# Redesigning a minibinder against a putative pre-16S rRNA nuclease

The target is a putative pre-16S rRNA nuclease from the Terrabacteria group, or possibly one domain of it.

Target sequence: MRYLGLDLGTRTLGISLSDITKTIANTYKTIRFNEGDYLFLISQLKKIIEDEEIDKIVLGFPKNMNNTIGQRAEETILFKRMLEDACKIEVILQDERLTTVEANNYMINADMSRKKRKEKIDTLAANIILQTYLDKMKGR

Starting binder, 78 residues: QDERFRNLMRRTRQQIRMFIIRRRRKKKDDEEDDEEENEKRVDRFVSSLKDLGFDPDEIREKLRKMFREVEEEEDAKQ

Computed backbone of the complex, before any changes:
Amino acid sequence: MRYLGLDLGTRTLGISLSDITKTIANTYKTIRFNEGDYLFLISQLKKIIEDEEIDKIVLGFPKNMNNTIGQRAEETILFKRMLEDACKIEVILQDERLTTVEANNYMINADMSRKKRKEKIDTLAANIILQTYLDKMKGR
Amino acid sequence: QDERFRNLMRRTRQQIRMFIIRRRRKKKDDEEDDEEENEKRVDRFVSSLKDLGFDPDEIREKLRKMFREVEEEEDAKQ
Repeated sequence: MRYLGLDLGTRTLGISLSDITKTIANTYKTIRFNEGDYLFLISQLKKIIEDEEIDKIVLGFPKNMNNTIGQRAEETILFKRMLEDACKIEVILQDERLTTVEANNYMINADMSRKKRKEKIDTLAANIILQTYLDKMKGR
Repeated sequence: QDERFRNLMRRTRQQIRMFIIRRRRKKKDDEEDDEEENEKRVDRFVSSLKDLGFDPDEIREKLRKMFREVEEEEDAKQ
């Protein structure tokens, strides 16, 4: 079974997928949605969870940089609870403040050689969120 | 099962509230378009809930009621 990584944006959901050994995260796809329509995302995710045999979801958690809970964090918590209720799956919140720094550093390094990587940003963030969790579980 | 559906509907009410609040921040005094937009949202919610395995007939009227109640609650705050 695999893990799924999620980056919940305002109009896009970035998705990454682990390998079977839960060691490497890979970009998977992006789903576009109308802002706030979490039920639609959950109905689409149910199919992915079944098709890819997902046993855990790692969802980016966007605290403000001053460590407070903002509107984005509250929306993310709502999405997590809806997903757990609808799909009977464990959803782990991964603090993406560190992941955001890593994503920015990775994009800067990759962008030095590939100016057009902008269209991959959503799935890259989901990849980094999942990879950060996988590395943490393997020994930090 | 019954508890999970109740929880999902409660969370759907929170999703509806967030939508109404965002919409009101973007415009004022366009309630006829709001009712049409609400109905389109109900249709989409029903479709999504059907995909998740729930009975759309009972759910449709519950969702319409949620929109009306949340609209009234937000009106009272103005």

The site is mostly helical. The target's L39, I42, L78, M82 and A86 offer hydrophobic surface, while E35, D37, E75 and D85 supply negative charge and K46, R81 and K88 positive charge. The binder meets them with its first two helices.

All structures and binding outcomes here are computed, not measured. Each trial changes the best design so far, called the reference, and is compared with it.

## Trial 1: R4K and F45P

My read on R4K with F45P is a predicted loss in affinity. In the starting binder, R4 on helix 1 hydrogen-bonds to the backbone of target D85, and F45 on helix 2 rests against target L39. The variant cannot be placed reliably. Proline may disrupt helix 2, though the shorter lysine could also contribute.

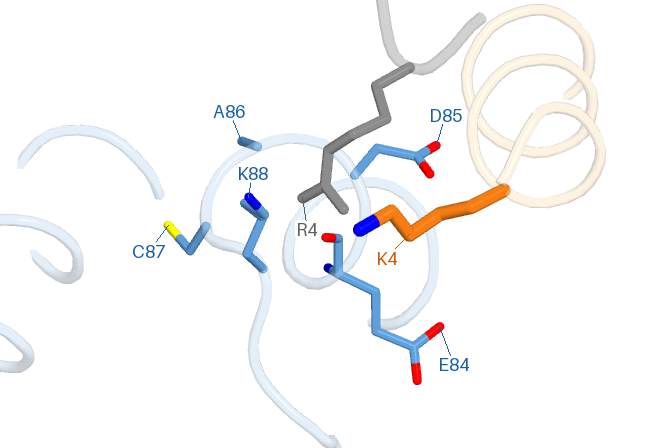
R4K overlaid on the earlier pose, with the old side chain gray, the new one orange and target residues, including D85 and K88, blue. Only one of the repeated predictions is pictured each time, with dashes for its possible hydrogen bonds; the description keeps to bonds found in a majority of the models.

## Trial 2: Q15I and M18V

Carrying Q15I and M18V, the binder is predicted to bind more strongly, and it becomes the reference. On helix 1, Q15 hydrogen-bonds to the backbone of target G36. Isoleucine gives up that bond but still touches G36 and Y38, and reaches the target's L78 and M82. V18 loses the methionine's contacts with target E75 and L78, while target E35 loses its packing with binder R22 and its salt bridge to binder K26. Hydrophobic burial of I15 may outweigh those losses, but neither change is tested alone.

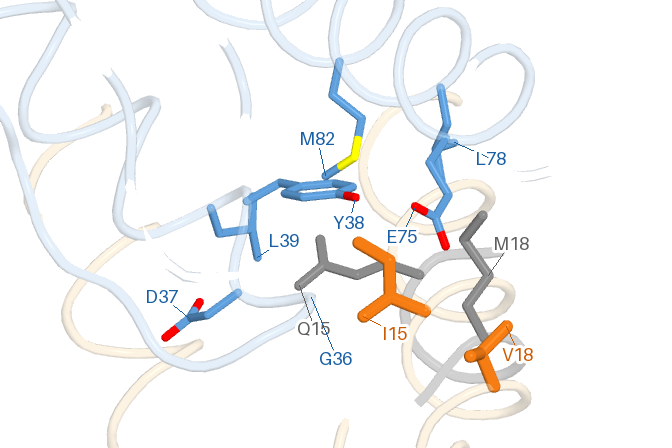
Q15I and M18V with target G36, Y38, E75, L78 and M82.

## Trial 3: N7I and R23F

The N7I and R23F variant is expected to lose a great deal of affinity. Both positions are on helix 1, where N7 only grazes target D85 and R23 makes no lasting contact. No dependable binding mode emerges, and these sparse contacts do not explain the drop.

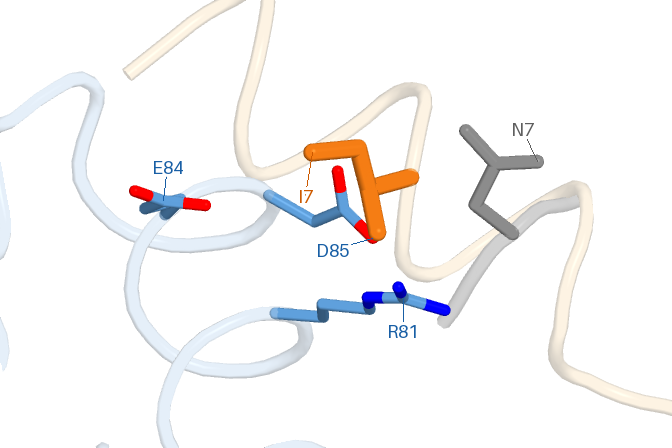
N7I overlaid on the earlier pose, with target R81, E84 and D85.

## Trial 4: R41K and L52A

With R41K and L52A, both on helix 2, modelled binding is far weaker. R41 just brushes target E35, but L52 nestles among the target's I42, S43, K46 and A86. Alanine would leave much of that space empty, making it the likelier cause, although the changes are paired and the variant's placement is uncertain.

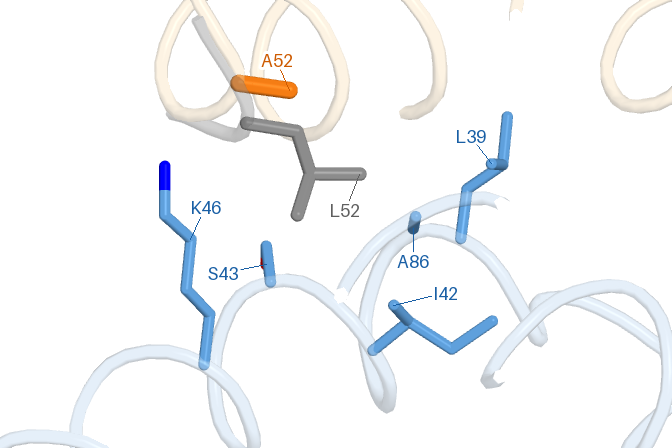
L52A overlaid on the earlier pose, with target I42, S43, K46 and A86.

## Trial 5: R22H

R22H reads as a large predicted loss in affinity. From helix 1, R22 forms salt bridges with target E35 and E75. Histidine is shorter and mostly neutral, so it probably cannot bridge these acids, though there is no trustworthy structure to confirm that.

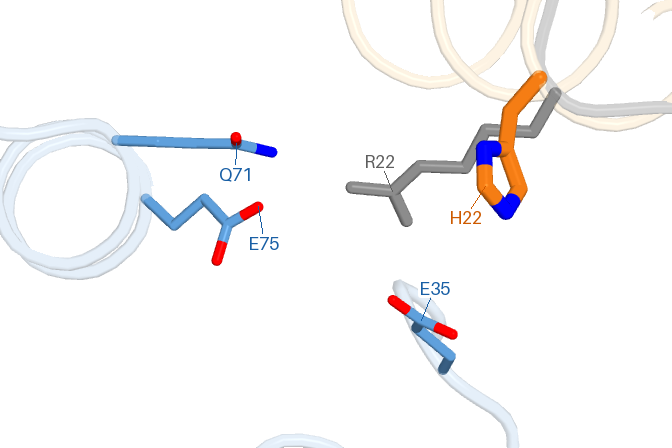
R22H overlaid on the earlier pose, with target E35, Q71 and E75.

## Trial 6: N7F and S48T

Carrying N7F and S48T, the design is predicted to be a much weaker binder. N7 lies at the fringe by target D85, while S48 on helix 2 sits against target L39. The variant finds no clear fit. Branched threonine might crowd L39, but the bulky phenylalanine could equally be responsible.

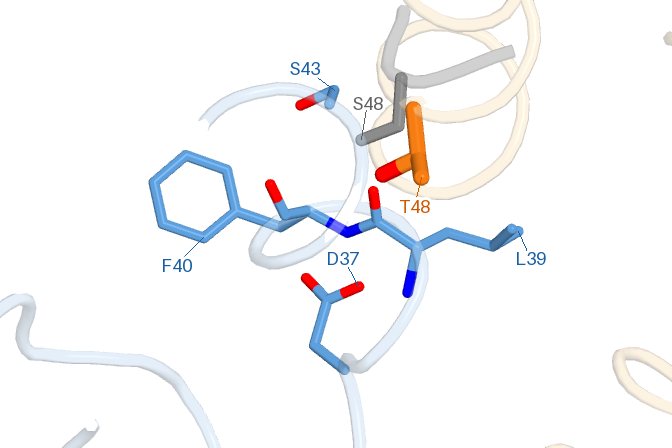
S48T overlaid on the earlier pose, with target D37, L39, F40 and S43.

## Trial 7: R11L and R22Q

The R11L and R22Q variant is expected to lose affinity sharply. R11 on helix 1 lies across target L78, R81 and M82, despite sharing R81's charge. Leucine would ease that repulsion, but neutral glutamine cannot keep R22's salt bridges to target E35 and E75. The new contacts are uncertain, as is each change's share of the loss.

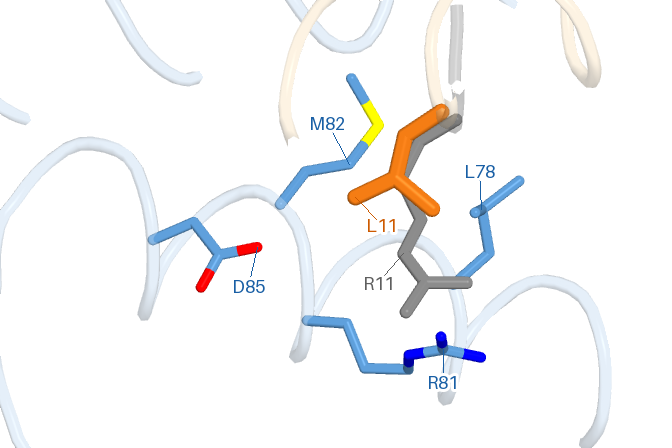
R11L with target L78, R81, M82 and D85.

## Trial 8: N7I and L49F

With N7I and L49F, computed binding is far weaker than the reference's, and the complex is poorly defined. N7 hardly reaches target D85, whereas L49 on helix 2 contacts target L39. A rigid aromatic ring may fit badly there, though this pair cannot establish that.

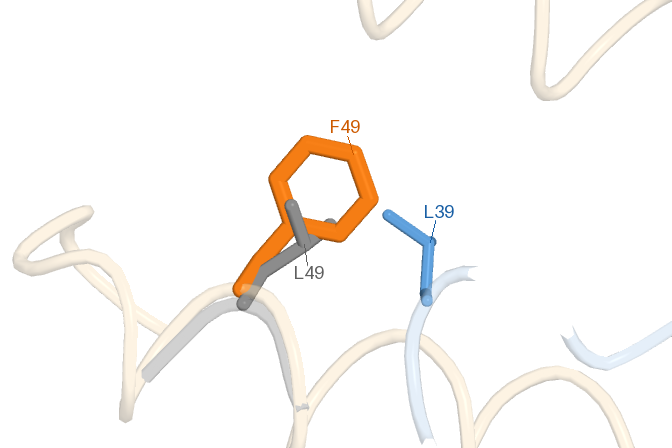
L49F overlaid on the earlier pose, with target L39.

## Trial 9: R11I

My read on R11I is a steep fall in predicted affinity. Arginine's long side chain covers target L78, R81 and M82, and with isoleucine the binder has no convincing placement. A short, branched residue may struggle to reach that surface in this particular reference.

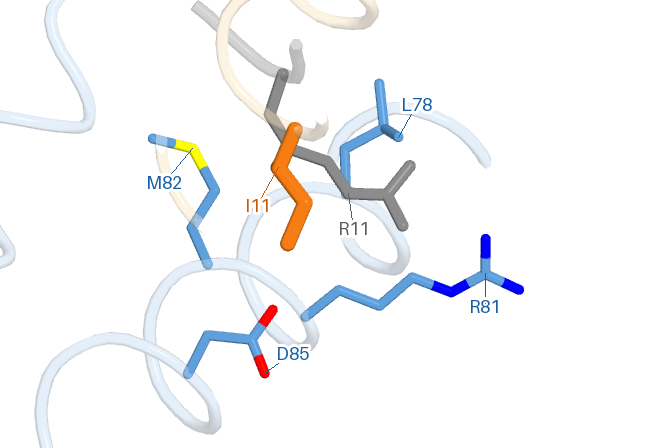
R11I with target L78, R81, M82 and D85.

## Trial 10: N7T

Carrying N7T, the binder is predicted to be weaker, and its position on the target is unresolved. The asparagine's faint contact with target D85 offers little explanation. Threonine's branching might strain helix 1, but that is a guess.

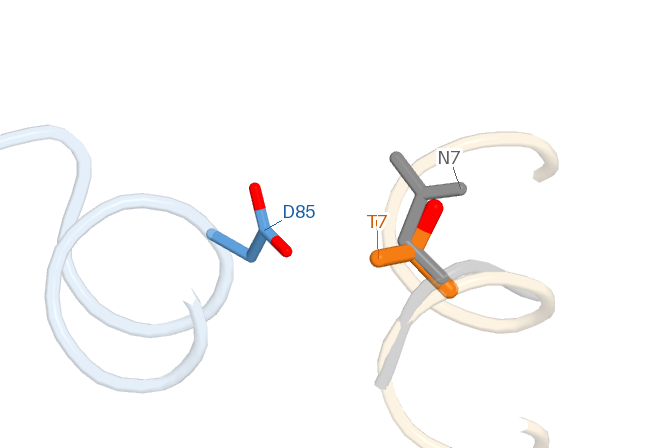
N7T with target D85.

## Trial 11: D51V

The D51V variant is expected to lose much of its affinity. D51 on helix 2 only skims target S43 and K46, and the valine's contacts cannot be assigned. Losing a negative charge near K46 may matter, but the contacts alone do not account for so large an effect.

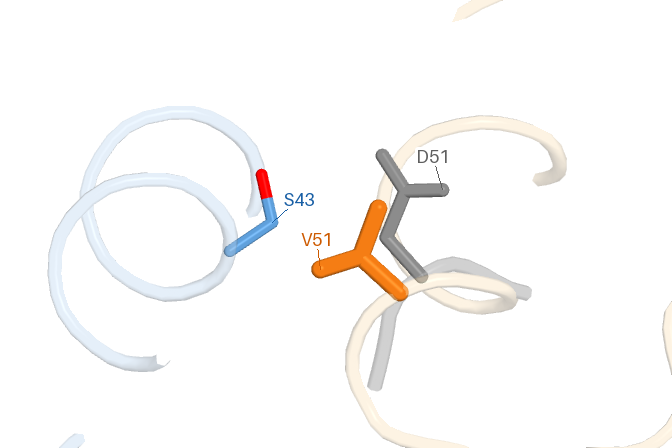
D51V overlaid on the earlier pose, with target S43.

## Trial 12: L8K and R41H

With L8K and R41H, modelled binding is far weaker, and no reliable arrangement appears. L8 on helix 1 presses against target L39 and M82, while R41 makes only glancing contact with target E35. Putting a charge on that hydrophobic patch is the more plausible problem, though it is not isolated.

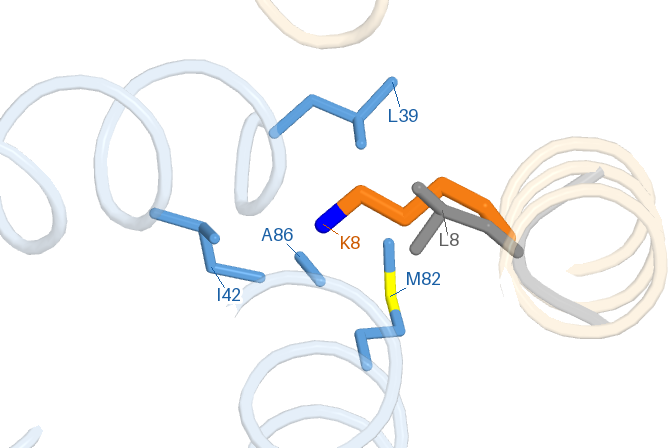
L8K overlaid on the earlier pose, with target L39, I42, M82 and A86.

## Trial 13: R4H and R44M

R4H with R44M reads as a large predicted loss. R4 hydrogen-bonds to the backbone of target D85 and lies against K88, and R44 on helix 2 forms a salt bridge with target D37. Methionine cannot keep that bridge, and histidine may fall short of the backbone. Either could explain why the variant has no settled placement.

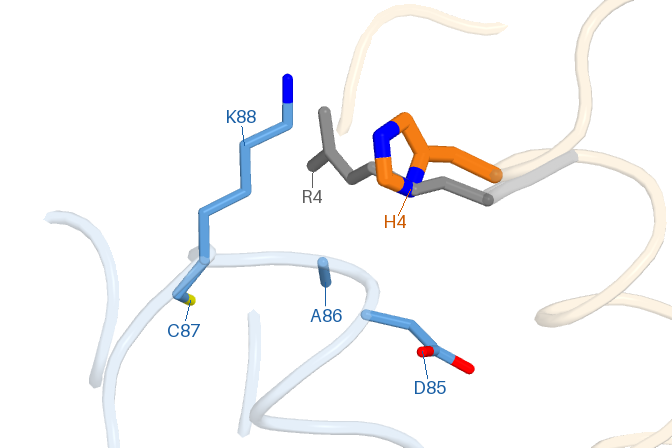
R4H with target D85, A86, C87 and K88.

## Trial 14: R22Q and E37H

Carrying R22Q and E37H, the binder is predicted to bind more weakly. Q22 loses the salt bridges to target E35 and E75, and binder I15 slips away from target G36. The binder's position 37, on helix 2, has no stable target contact before or after. The missing bridges are the likely cause, though an indirect effect of E37H remains possible.

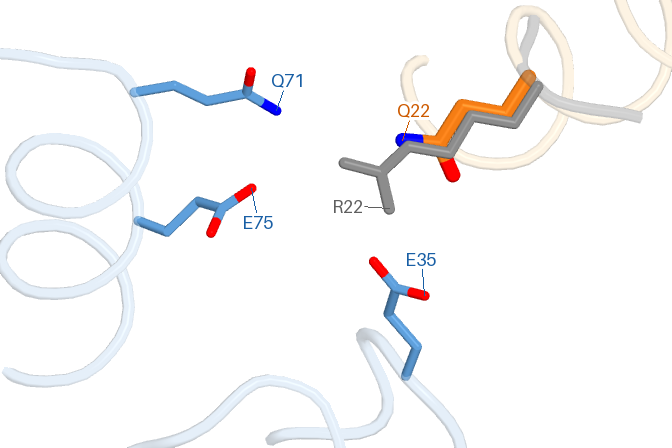
R22Q with target E35, Q71 and E75.

## Trial 15: F45A

The F45A variant is expected to gain a great deal of affinity, and it becomes the reference, keeping Q15I and M18V. Phenylalanine leans on target L39, which alanine scarcely reaches. Elsewhere, binder K26 regains its salt bridge to target E35 and binder R41 hydrogen-bonds to that residue's backbone, while I15 loses contact with target M82.

Removing the ring may let the binder settle more favorably against the E35 loop. Alanine also suits a helix, unlike the proline tried here earlier.

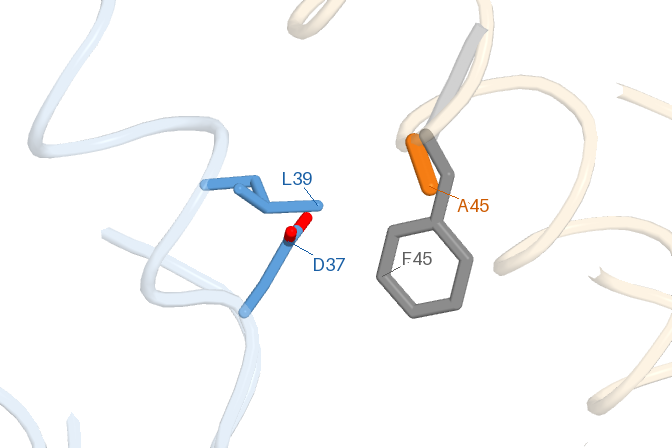
F45A with target D37 and L39.

## Trial 16: R11I

Evaluated on the new reference, R11I leaves predicted binding about the same, so it is not kept. Here R11 touches target R81 and M82 and forms a salt bridge with D85. Isoleucine keeps the packing, adds target L78, and sheds both the bridge and the repulsion from R81. Binder R41 gains a salt bridge to target D37 as K26 loses its own to E35.

These trades may cancel out. The same change is very costly in trial 9, so its effect appears to depend on the residue at binder position 45.

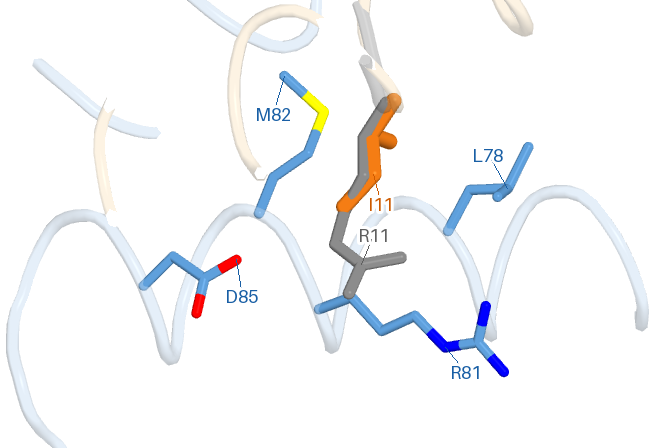
R11I with target L78, R81, M82 and D85.

## Trial 17: L49F

My read on L49F alone is a large predicted loss in affinity. Phenylalanine still contacts target L39, but binder L8 loses L39, Q14 loses target L78, and K26 loses its bridge to target E35. New packing of N7 on target D85 and I15 on target M82 does not compensate. The larger ring seems to shift the wider interface, which is consistent with trial 8.

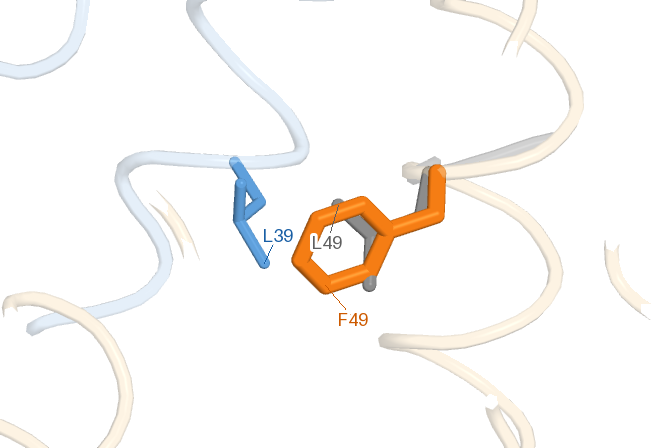
L49F with target L39.

## What this target wants from a binder

The best design carries Q15I, M18V and F45A. It is predicted to bind far more strongly than the start, with a confidently modelled interface.

Final sequence: QDERFRNLMRRTRQIIRVFIIRRRRKKKDDEEDDEEENEKRVDRAVSSLKDLGFDPDEIREKLRKMFREVEEEEDAKQ

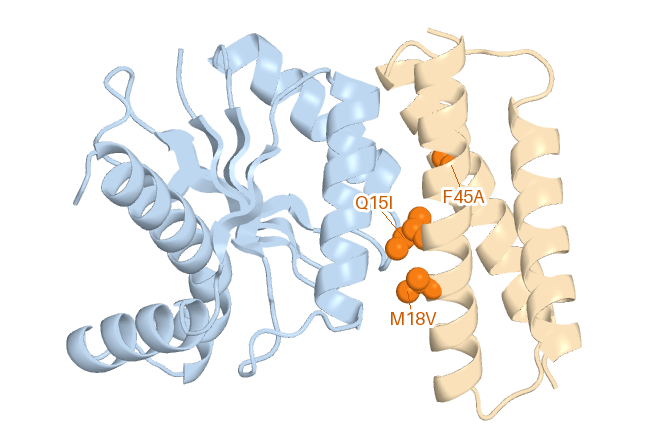
The final complex, with the target pale blue, the binder pale orange and the changed side chains I15, V18 and A45 as orange spheres.

The predictions favor aliphatic packing with limited bulk around target L39. That means leucine at binder positions 8 and 49, alanine at 45 and probably a small residue at 48, with L52 filling the space by target I42 and A86. On helix 1, I15 and V18, favored as a pair, end up against target Y38 and E75. Position 11 covers target R81 and M82, and accepts arginine or isoleucine once A45 is present.

Around that packing, the predictions favor long, positive side chains. Binder R22 has the clearest support, bridging target E35 and E75. K26 and R44 pair with target E35 and D37, while R4 and R41 hydrogen-bond to the target's backbone.

They argue against aromatic rings at binder positions 45 and 49, and against shorter, neutral residues at 22. Paired changes also cast doubt on a charge at 8, proline at 45 and alanine at 52. Finally, they favor keeping N7 and D51, since every variant that replaces either fares worse despite their slight contact with the target.